Engineer: The target is a transposase from Salinispora.

Target sequence: MATHARPRLGLSTVQLCNRMILSARRIITEHWPRVDRCPICGSGWPCPPTETAYDYLATVGQGNWVPPQRAGSRR

Starting nanobody, numbered sequentially along the chain: QVQLVESGGGLVQAGGSLRLSCAASGRTSSILRVGWFRQAPGKERESVAAIYVEAGITHYADSVKGRFTISRDNSKNTVYLQMNSLKPEDTAVYYCAAKPPFSLPGDEGFAYWGQGTQVTVSS

This is the structural model for those sequences.
């Protein structure tokens, strides 16, 4: 008798949440303005990806997160 | 629902200062950003400044950078706009607006609006 395997294995709720937090933080960091524009989108801050990332962080209670300051000319 | 009430508008001479307040009530925990907008007669409404209320990150229109400062006091659910070095071209009705998460991107996602407060800068 053949039985099908489990339909699929997914991430746990905790694992998915952690991955989405890390992804949102990475997006905010990578899109942070150089001079006064996003280096990926070319637009002013906040660019649409940054908005979506902060939207997600707000829903998980991390809307107060700010990327680490780098030495030199960035704020 | 979220309700927003502006105050602090008035008549001021060029070079003067005003401080606007935006008091929020209702389901204020659903507010991600607060922004100030203005509309002069015969012109389209424009963004002036905005703040992420939890992160404290601010953004300003080029025309007001260095003269206006947006700030918040989350314990009072209030956002402020300090306007210094006012010019006649700053004359407008000023509105505060609030943006919940996962609304439309950009300025179109500001879903809650106050009634507006008049600012008049005389030369």
């Amino acid at each position: 008798m053949a039985t099908h395997a489990r339909p699929r294995l997914g991430l746990s709720t905790v694992q998915l949440c952690n991955r989405m937090i890390l992804s949102a933080r990475r997006i905010i960091t990578e899109h942070w303005p150089r001079v006064d524009r996003c280096p990926i989108c070319g637009s002013g801050w906040p660019c649409p990806p940054t908005e979506t990332a902060y939207d997600y962080l707000a829903t998980v209670g991390q809307g107060n997160w700010v990327p680490p300051q780098r030495a030199g000319s960035r704020r | 629902q979220v309700q927003l009430v502006e105050s602090g508008g008035g008549l001021v001479q060029a070079g003067g200062s005003l401080r606007l307040s935006c008091a929020a009530s209702g389901r204020t925990s659903s507010i991600l950003r607060v922004g100030w907008f203005r509309q002069a007669p015969g012109k389209e409404r424009e963004s002036v400044a905005a703040i992420y209320v939890e992160a404290g990150i601010t953004h300003y229109a080029d025309s007001v950078k260095g003269r206006f400062t947006i700030s918040r006091d989350n314990s009072k659910n209030t956002v402020y706009l300090q306007m210094n070095s006012l010019k006649p071209e700053d004359t407008a009705v000023y509105y505060c607006a609030a943006k919940p998460p996962f609304s439309l991107p950009g300025d179109e996602g500001f879903a809650y609006w106050g009634q507006g407060t008049q600012v008049t800068v005389s030369s």

Analyst: None of these binders has been made or assayed, so every structure and every effect on binding is a prediction.

Engineer: What does Ala55Tyr + Gly106Asn do to the nanobody?

Analyst: It ranks far worse than the starting design, which stays. Binder Ala55 originally rests against target Asn64, and the backbone of binder Gly106 hydrogen-bonds to target Glu51. The variant cannot be placed reliably on the target. Both side chains grow, so crowding is plausible, but either could be responsible.

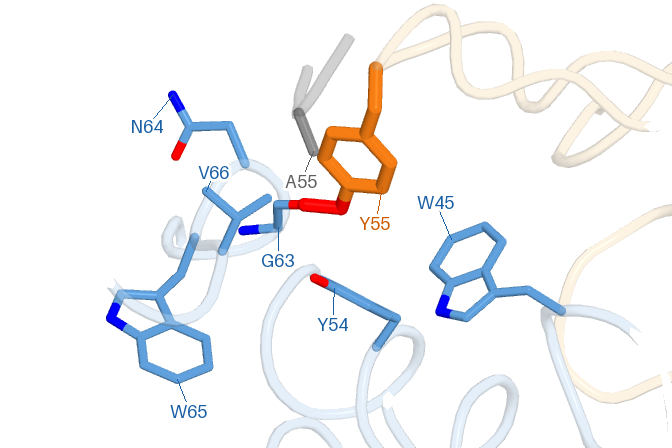
Ala55Tyr near target Tyr54, Gly63 and Asn64, with the old side chain gray, the new one orange and target residues blue. Here and below, any dashes link polar atoms that lie close in one sampled model; a bond that most other predictions lack is treated as absent in the text.

Engineer: How about Ile57Val + Pro105Phe?

Analyst: This is a far better predicted binder and becomes the best design so far. In CDR2, Val57 keeps isoleucine's contacts with target Trp32 and Trp45 but gives up Tyr54 and Val66. In CDR3, Pro105 only grazes target Glu51, whereas Phe105 lies against both Pro48 and Glu51, probably burying more surface with its ring. The gain comes despite binder Arg33 losing its salt bridge to Glu51.

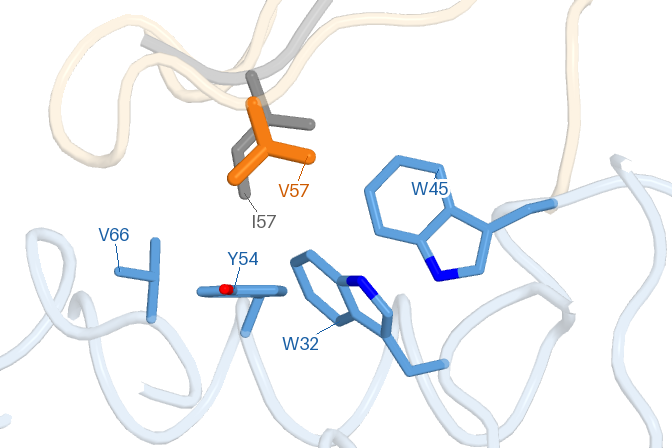
Ile57Val with target Trp32, Trp45, Tyr54 and Val66.

Engineer: And adding His59Tyr + Leu104Ser to that?

Analyst: It ranks better, and both replacements carry forward. Binder His59 touches target Trp45 and hydrogen-bonds to its backbone. Tyr59 loses that bond but lies against both Trp45 and Pro46, a surface that may suit a larger aromatic ring. Binder residue 104 only brushes target Glu51 either way. Binder Arg33 also leaves target Pro46 and regains its salt bridge with Glu51, so the gain has several possible sources.

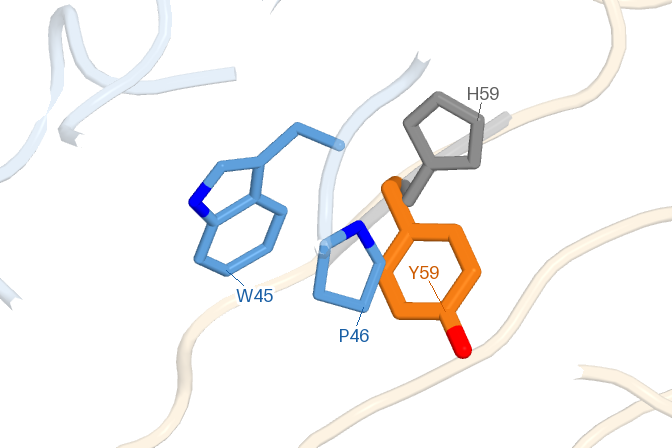
His59Tyr beside target Trp45 and Pro46.

Engineer: What happens with Tyr52Gln + Val57Ala?

Analyst: The pair is predicted to be very harmful. In the best design so far, binder Tyr52 contacts target Trp45 and Tyr54, while binder Val57 meets target Trp32, Trp45 and Arg74. No dependable arrangement emerges for the variant. Removing a ring and shortening valine probably leaves too little nonpolar surface for this aromatic patch.

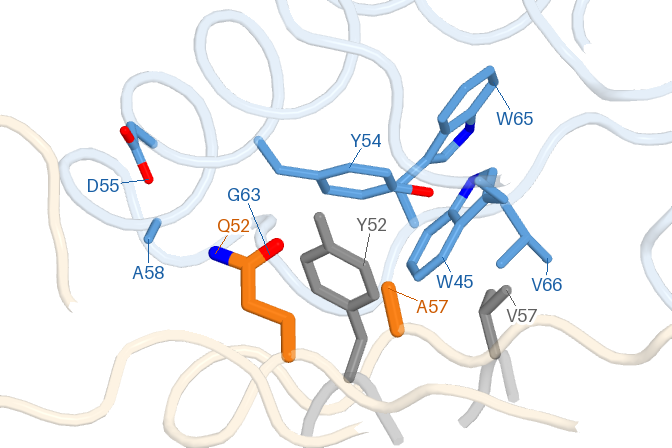
Tyr52Gln + Val57Ala near target Trp45, Tyr54 and Val66.

Engineer: What about Arg33Glu on its own?

Analyst: It gives a far poorer predicted binder. Arg33, in CDR1, lies along target Glu51 and forms a salt bridge with it. With glutamate there, the binder has no convincing placement. The likely reason is that an attraction becomes a repulsion between negative charges.

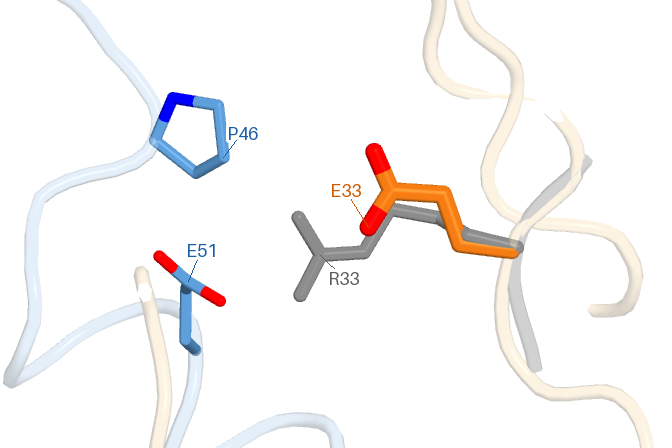
Arg33Glu laid onto the earlier design's pose, with target Pro46 and Glu51.

Engineer: How does Phe102Leu + Ser104Val fare?

Analyst: It ranks far worse. Binder Phe102 sits against target Asp55 and Thr59, with a hydrogen bond from its backbone to Asp55, while binder Ser104 hardly reaches target Glu51. The variant's position is too uncertain to assign contacts. I suspect the lost ring, given its larger part in the interface, but the replacements are not separated here.

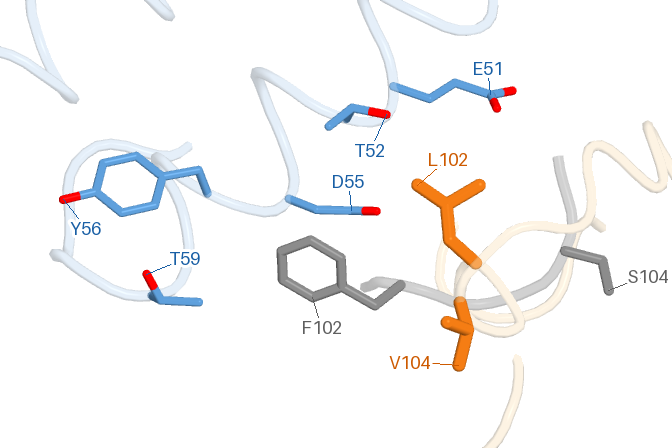
Phe102Leu + Ser104Val with target Glu51, Asp55, Tyr56 and Thr59.

Engineer: What does Ala55His do?

Analyst: It is predicted to be harmful. Binder Ala55 nestles against target Tyr54 and Asn64, and its backbone hydrogen-bonds to that of target Gly63. Histidine keeps the packing and also reaches target Val66, but the hydrogen bond disappears. The larger side chain may hold the backbones apart, at a cost the added contact does not repay.

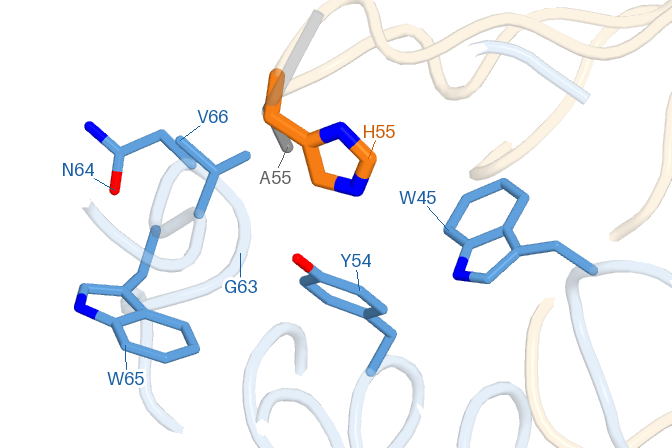
Ala55His among target Tyr54, Gly63, Asn64 and Val66.

Engineer: And Lys99Arg + Gly106Trp?

Analyst: That design ranks far worse. Binder Arg99 keeps lysine's salt bridge to target Glu51 and adds one to Asp55. Binder Trp106 trades glycine's backbone hydrogen bond to Glu51 for a bond to the target Pro46 backbone and contact with Pro48. The whole binder shifts: its Arg33 switches from Glu51 to Asp55, and its Leu32 leaves Asp55. Tryptophan's bulk may force this move, in which case the new contacts reflect a less favorable fit.

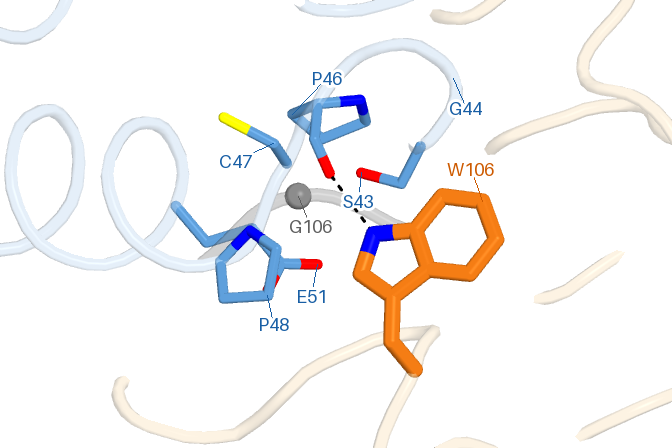
Gly106Trp near target Pro46, Pro48 and Glu51, with the old binder laid onto the new pose.

Engineer: What comes of Leu32Phe + Tyr59Glu?

Analyst: A much poorer predicted binder. Binder Leu32 touches target Asp55, but Phe32 finds no lasting partner. Binder Glu59 keeps tyrosine's contact with target Trp45 and loses Pro46. Elsewhere, binder Arg33 stops packing against target Glu51, and binder Lys65 loses its salt bridge to target Asp36. A carboxylate probably suits the tryptophan and proline surface poorly, though Phe32 may share the blame.

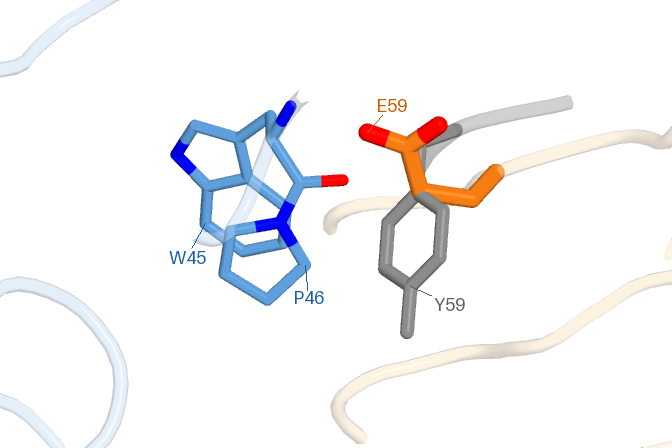
Tyr59Glu beside target Trp45 and Pro46.

Engineer: At the same positions, what about Leu32Ala + Tyr59His?

Analyst: It ranks worse. Binder Ala32 only skims target Asp55, and binder His59 holds target Trp45 without Pro46. Binder Arg33 and Tyr52 pick up Pro46, and binder Val57 reaches target Val66, but packing is lost between Arg33 and target Glu51 and between binder Glu54 and target Asn64. This fits a preference for tyrosine at 59 without isolating it.

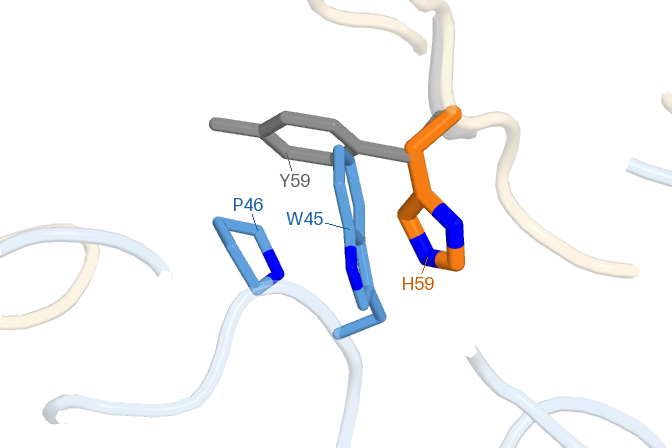
Tyr59His with target Trp45 and Pro46.

Engineer: What if the only replacement is Phe105Pro?

Analyst: Restoring proline is predicted to be harmful, so Phe105 stays. The ring's packing against target Pro48 and Glu51 dwindles to a faint touch on Glu51. This single change shows that phenylalanine contributes in its own right, presumably by covering surface that proline cannot reach.

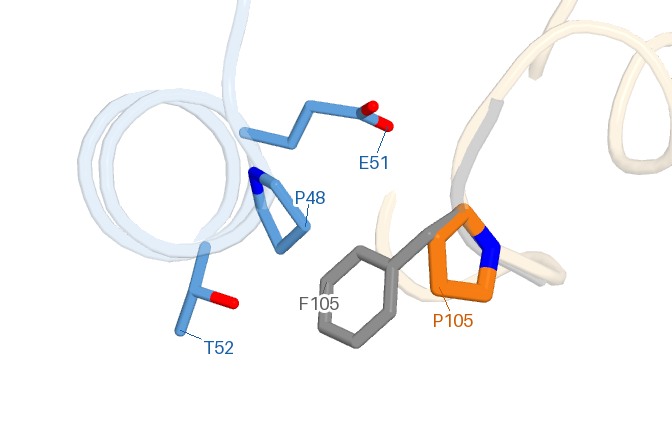
Phe105Pro near target Pro48, Glu51 and Thr52.

Engineer: How does Tyr52His compare?

Analyst: It is a far poorer predicted binder. Histidine touches target Trp45 and Tyr54, as tyrosine does. Binder Ala55 loses target Asn64, while binder Leu32 gains target Ala58 and binder Glu54 gains a hydrogen bond to the target Gly63 backbone. These contacts do not explain so large a drop. Perhaps the smaller, more polar ring covers the aromatic patch less well.

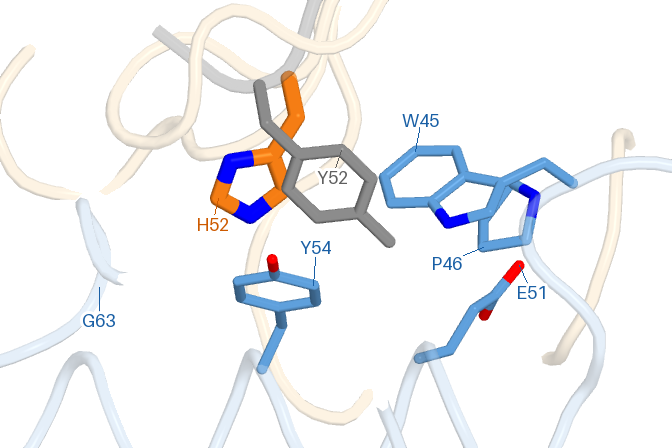
Tyr52His with target Trp45, Pro46 and Tyr54.

Engineer: And Ala55Gly?

Analyst: It ranks far worse. Alanine contacts target Tyr54 and Asn64 and makes the backbone bond to Gly63, whereas the glycine variant has no trustworthy docking. Losing the methyl group may both remove packing and loosen the loop. Since histidine also ranks below it, alanine seems close to the size this spot accepts.

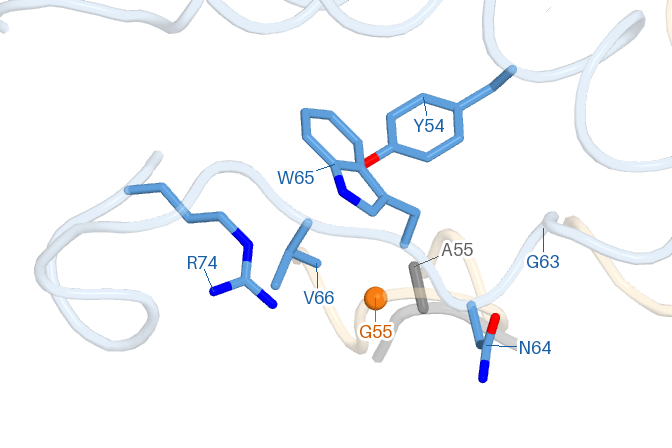
Ala55Gly laid onto the earlier design's pose, near target Tyr54, Gly63 and Asn64.

Engineer: What is the effect of Pro101Asp + Phe102Lys?

Analyst: It is predicted to be very harmful. Binder Pro101 and Phe102 both lean on target Asp55, with Phe102 also supplying its backbone bond and touching target Thr59. Where the variant sits is unresolved. Lysine might seem a match for Asp55, but the pair also brings an acid near it and removes both rings, probably sacrificing packing and loop shape.

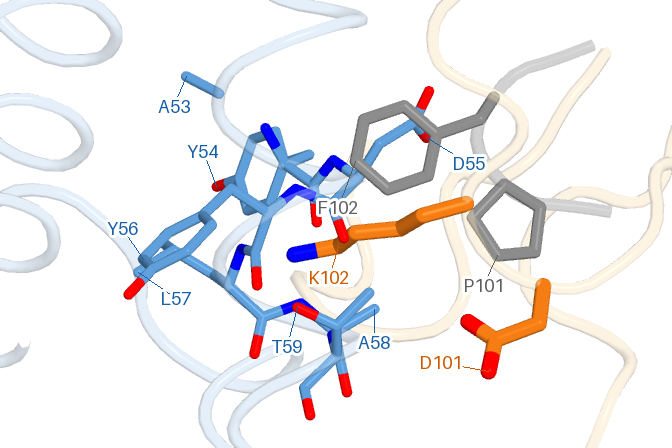
Pro101Asp + Phe102Lys laid onto the earlier design's pose, with target Asp55, Tyr56 and Thr59.

Engineer: Where does Val57Ile + Phe102Thr land?

Analyst: It ranks far worse. Binder Val57 contacts target Trp32, Trp45 and Arg74, and binder Phe102 covers target Asp55 and Thr59, but the variant yields no reliable complex. Isoleucine at 57 is compatible with docking in the starting design, so suspicion falls more on the small, polar threonine at 102.

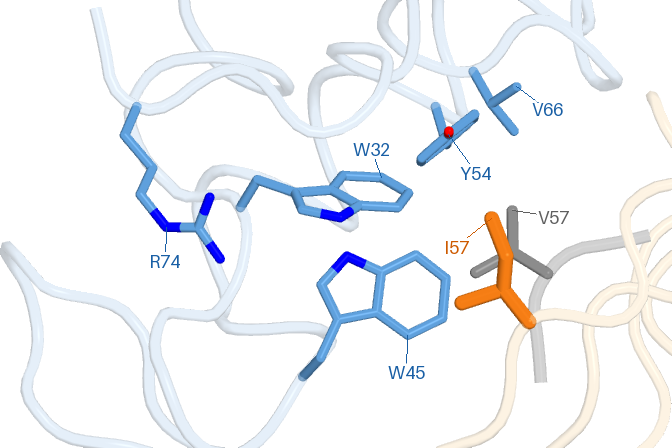
Val57Ile among target Trp32, Trp45, Val66 and Arg74.

Engineer: What about Leu32Val?

Analyst: It is predicted to be helpful, giving a new best design so far. Leucine presses against target Asp55, while valine only lightly touches Asp55 and Ala58. Elsewhere, binder Tyr52 gains target Pro46 and binder Phe102 gains target Tyr56. The shorter side chain may let the neighboring loops settle more closely, which would make the benefit indirect.

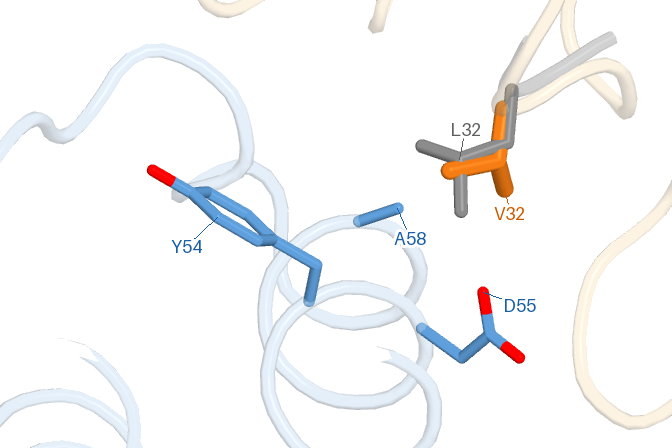
Leu32Val near target Tyr54, Asp55 and Ala58.

Engineer: On that background, what does Arg33Met + Lys99Arg do?

Analyst: It makes a poorer predicted binder. Binder Arg99 preserves lysine's salt bridge with target Glu51, but Met33 loses arginine's bridge and packing there and merely grazes target Pro46. Binder Tyr59 also loses Pro46. The result suggests that Glu51 is best served by positive charges at both binder positions.

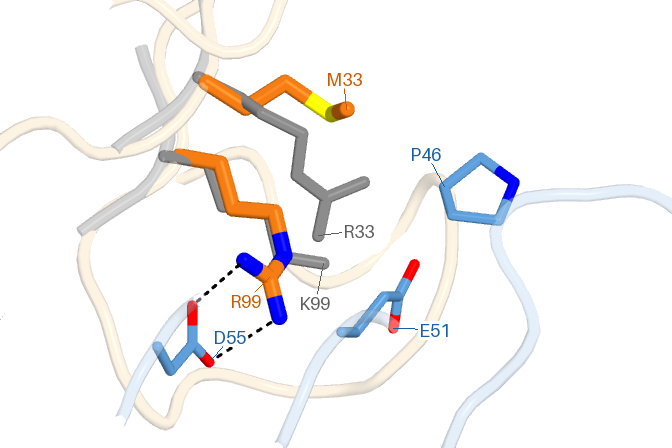
Arg33Met + Lys99Arg with target Pro46, Glu51 and Asp55.

Engineer: And Val57Tyr + Phe105Asp?

Analyst: That ranks far worse. Binder Tyr57 keeps valine's contacts with target Trp32 and Trp45 and adds Val66, but binder Asp105 leaves target Pro48 and Glu51 and finds no stable partner. Binder Lys99 swaps its salt bridge from Glu51 to target Asp55, and binder Gly106 loses its backbone bond to Glu51. Repulsion between Asp105 and Glu51 could explain this, though Tyr57 may contribute.

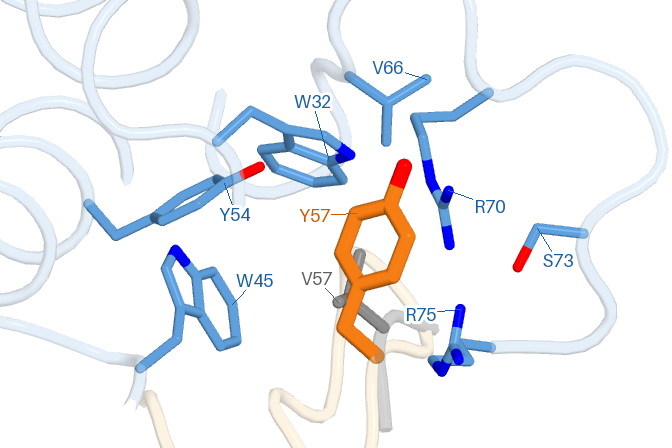
Val57Tyr with target Trp32, Trp45 and Val66.

Engineer: Which design is best overall?

Analyst: The one carrying Leu32Val + Ile57Val + His59Tyr + Leu104Ser + Pro105Phe. It is a far better predicted binder than the start, and its interface is modelled with confidence.

Its sequence: QVQLVESGGGLVQAGGSLRLSCAASGRTSSIVRVGWFRQAPGKERESVAAIYVEAGVTYYADSVKGRFTISRDNSKNTVYLQMNSLKPEDTAVYYCAAKPPFSSFGDEGFAYWGQGTQVTVSS

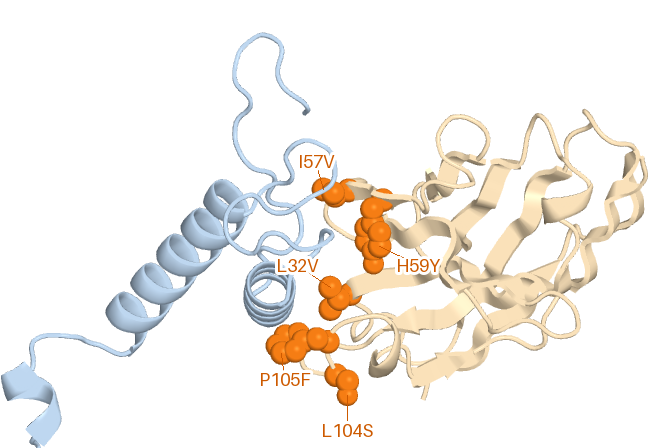
The whole final complex, with the target pale blue, the binder pale orange and side chains that differ from the start as orange spheres.

Engineer: So what does this target want from a binder?

Analyst: Around target Glu51, the predictions favor positive charges from binder Arg33 and Lys99, a backbone hydrogen bond from Gly106, and a Phe105 ring that extends to target Pro48. Further along the helix, binder Pro101 and Phe102 together cover target Asp55, Tyr56 and Thr59. Every design replacing Phe102 ranks far worse, although each includes another replacement.

On the patch formed by target Trp32, Trp45, Pro46 and Tyr54, they favor aromatic and nonpolar side chains: binder Tyr52 most clearly, with Val57 and Tyr59 supported only by paired replacements. Alanine suits binder position 55, where the backbone meets target Gly63, and valine is preferred to leucine at binder position 32.

They argue against acidic side chains near target Glu51, against giving up the binder's rings at 52, 102 or 105, against glycine at 55, and against bulk at 55 or probably 106. Extra contacts appear to be a poor trade when they displace the backbone hydrogen bonds already in place.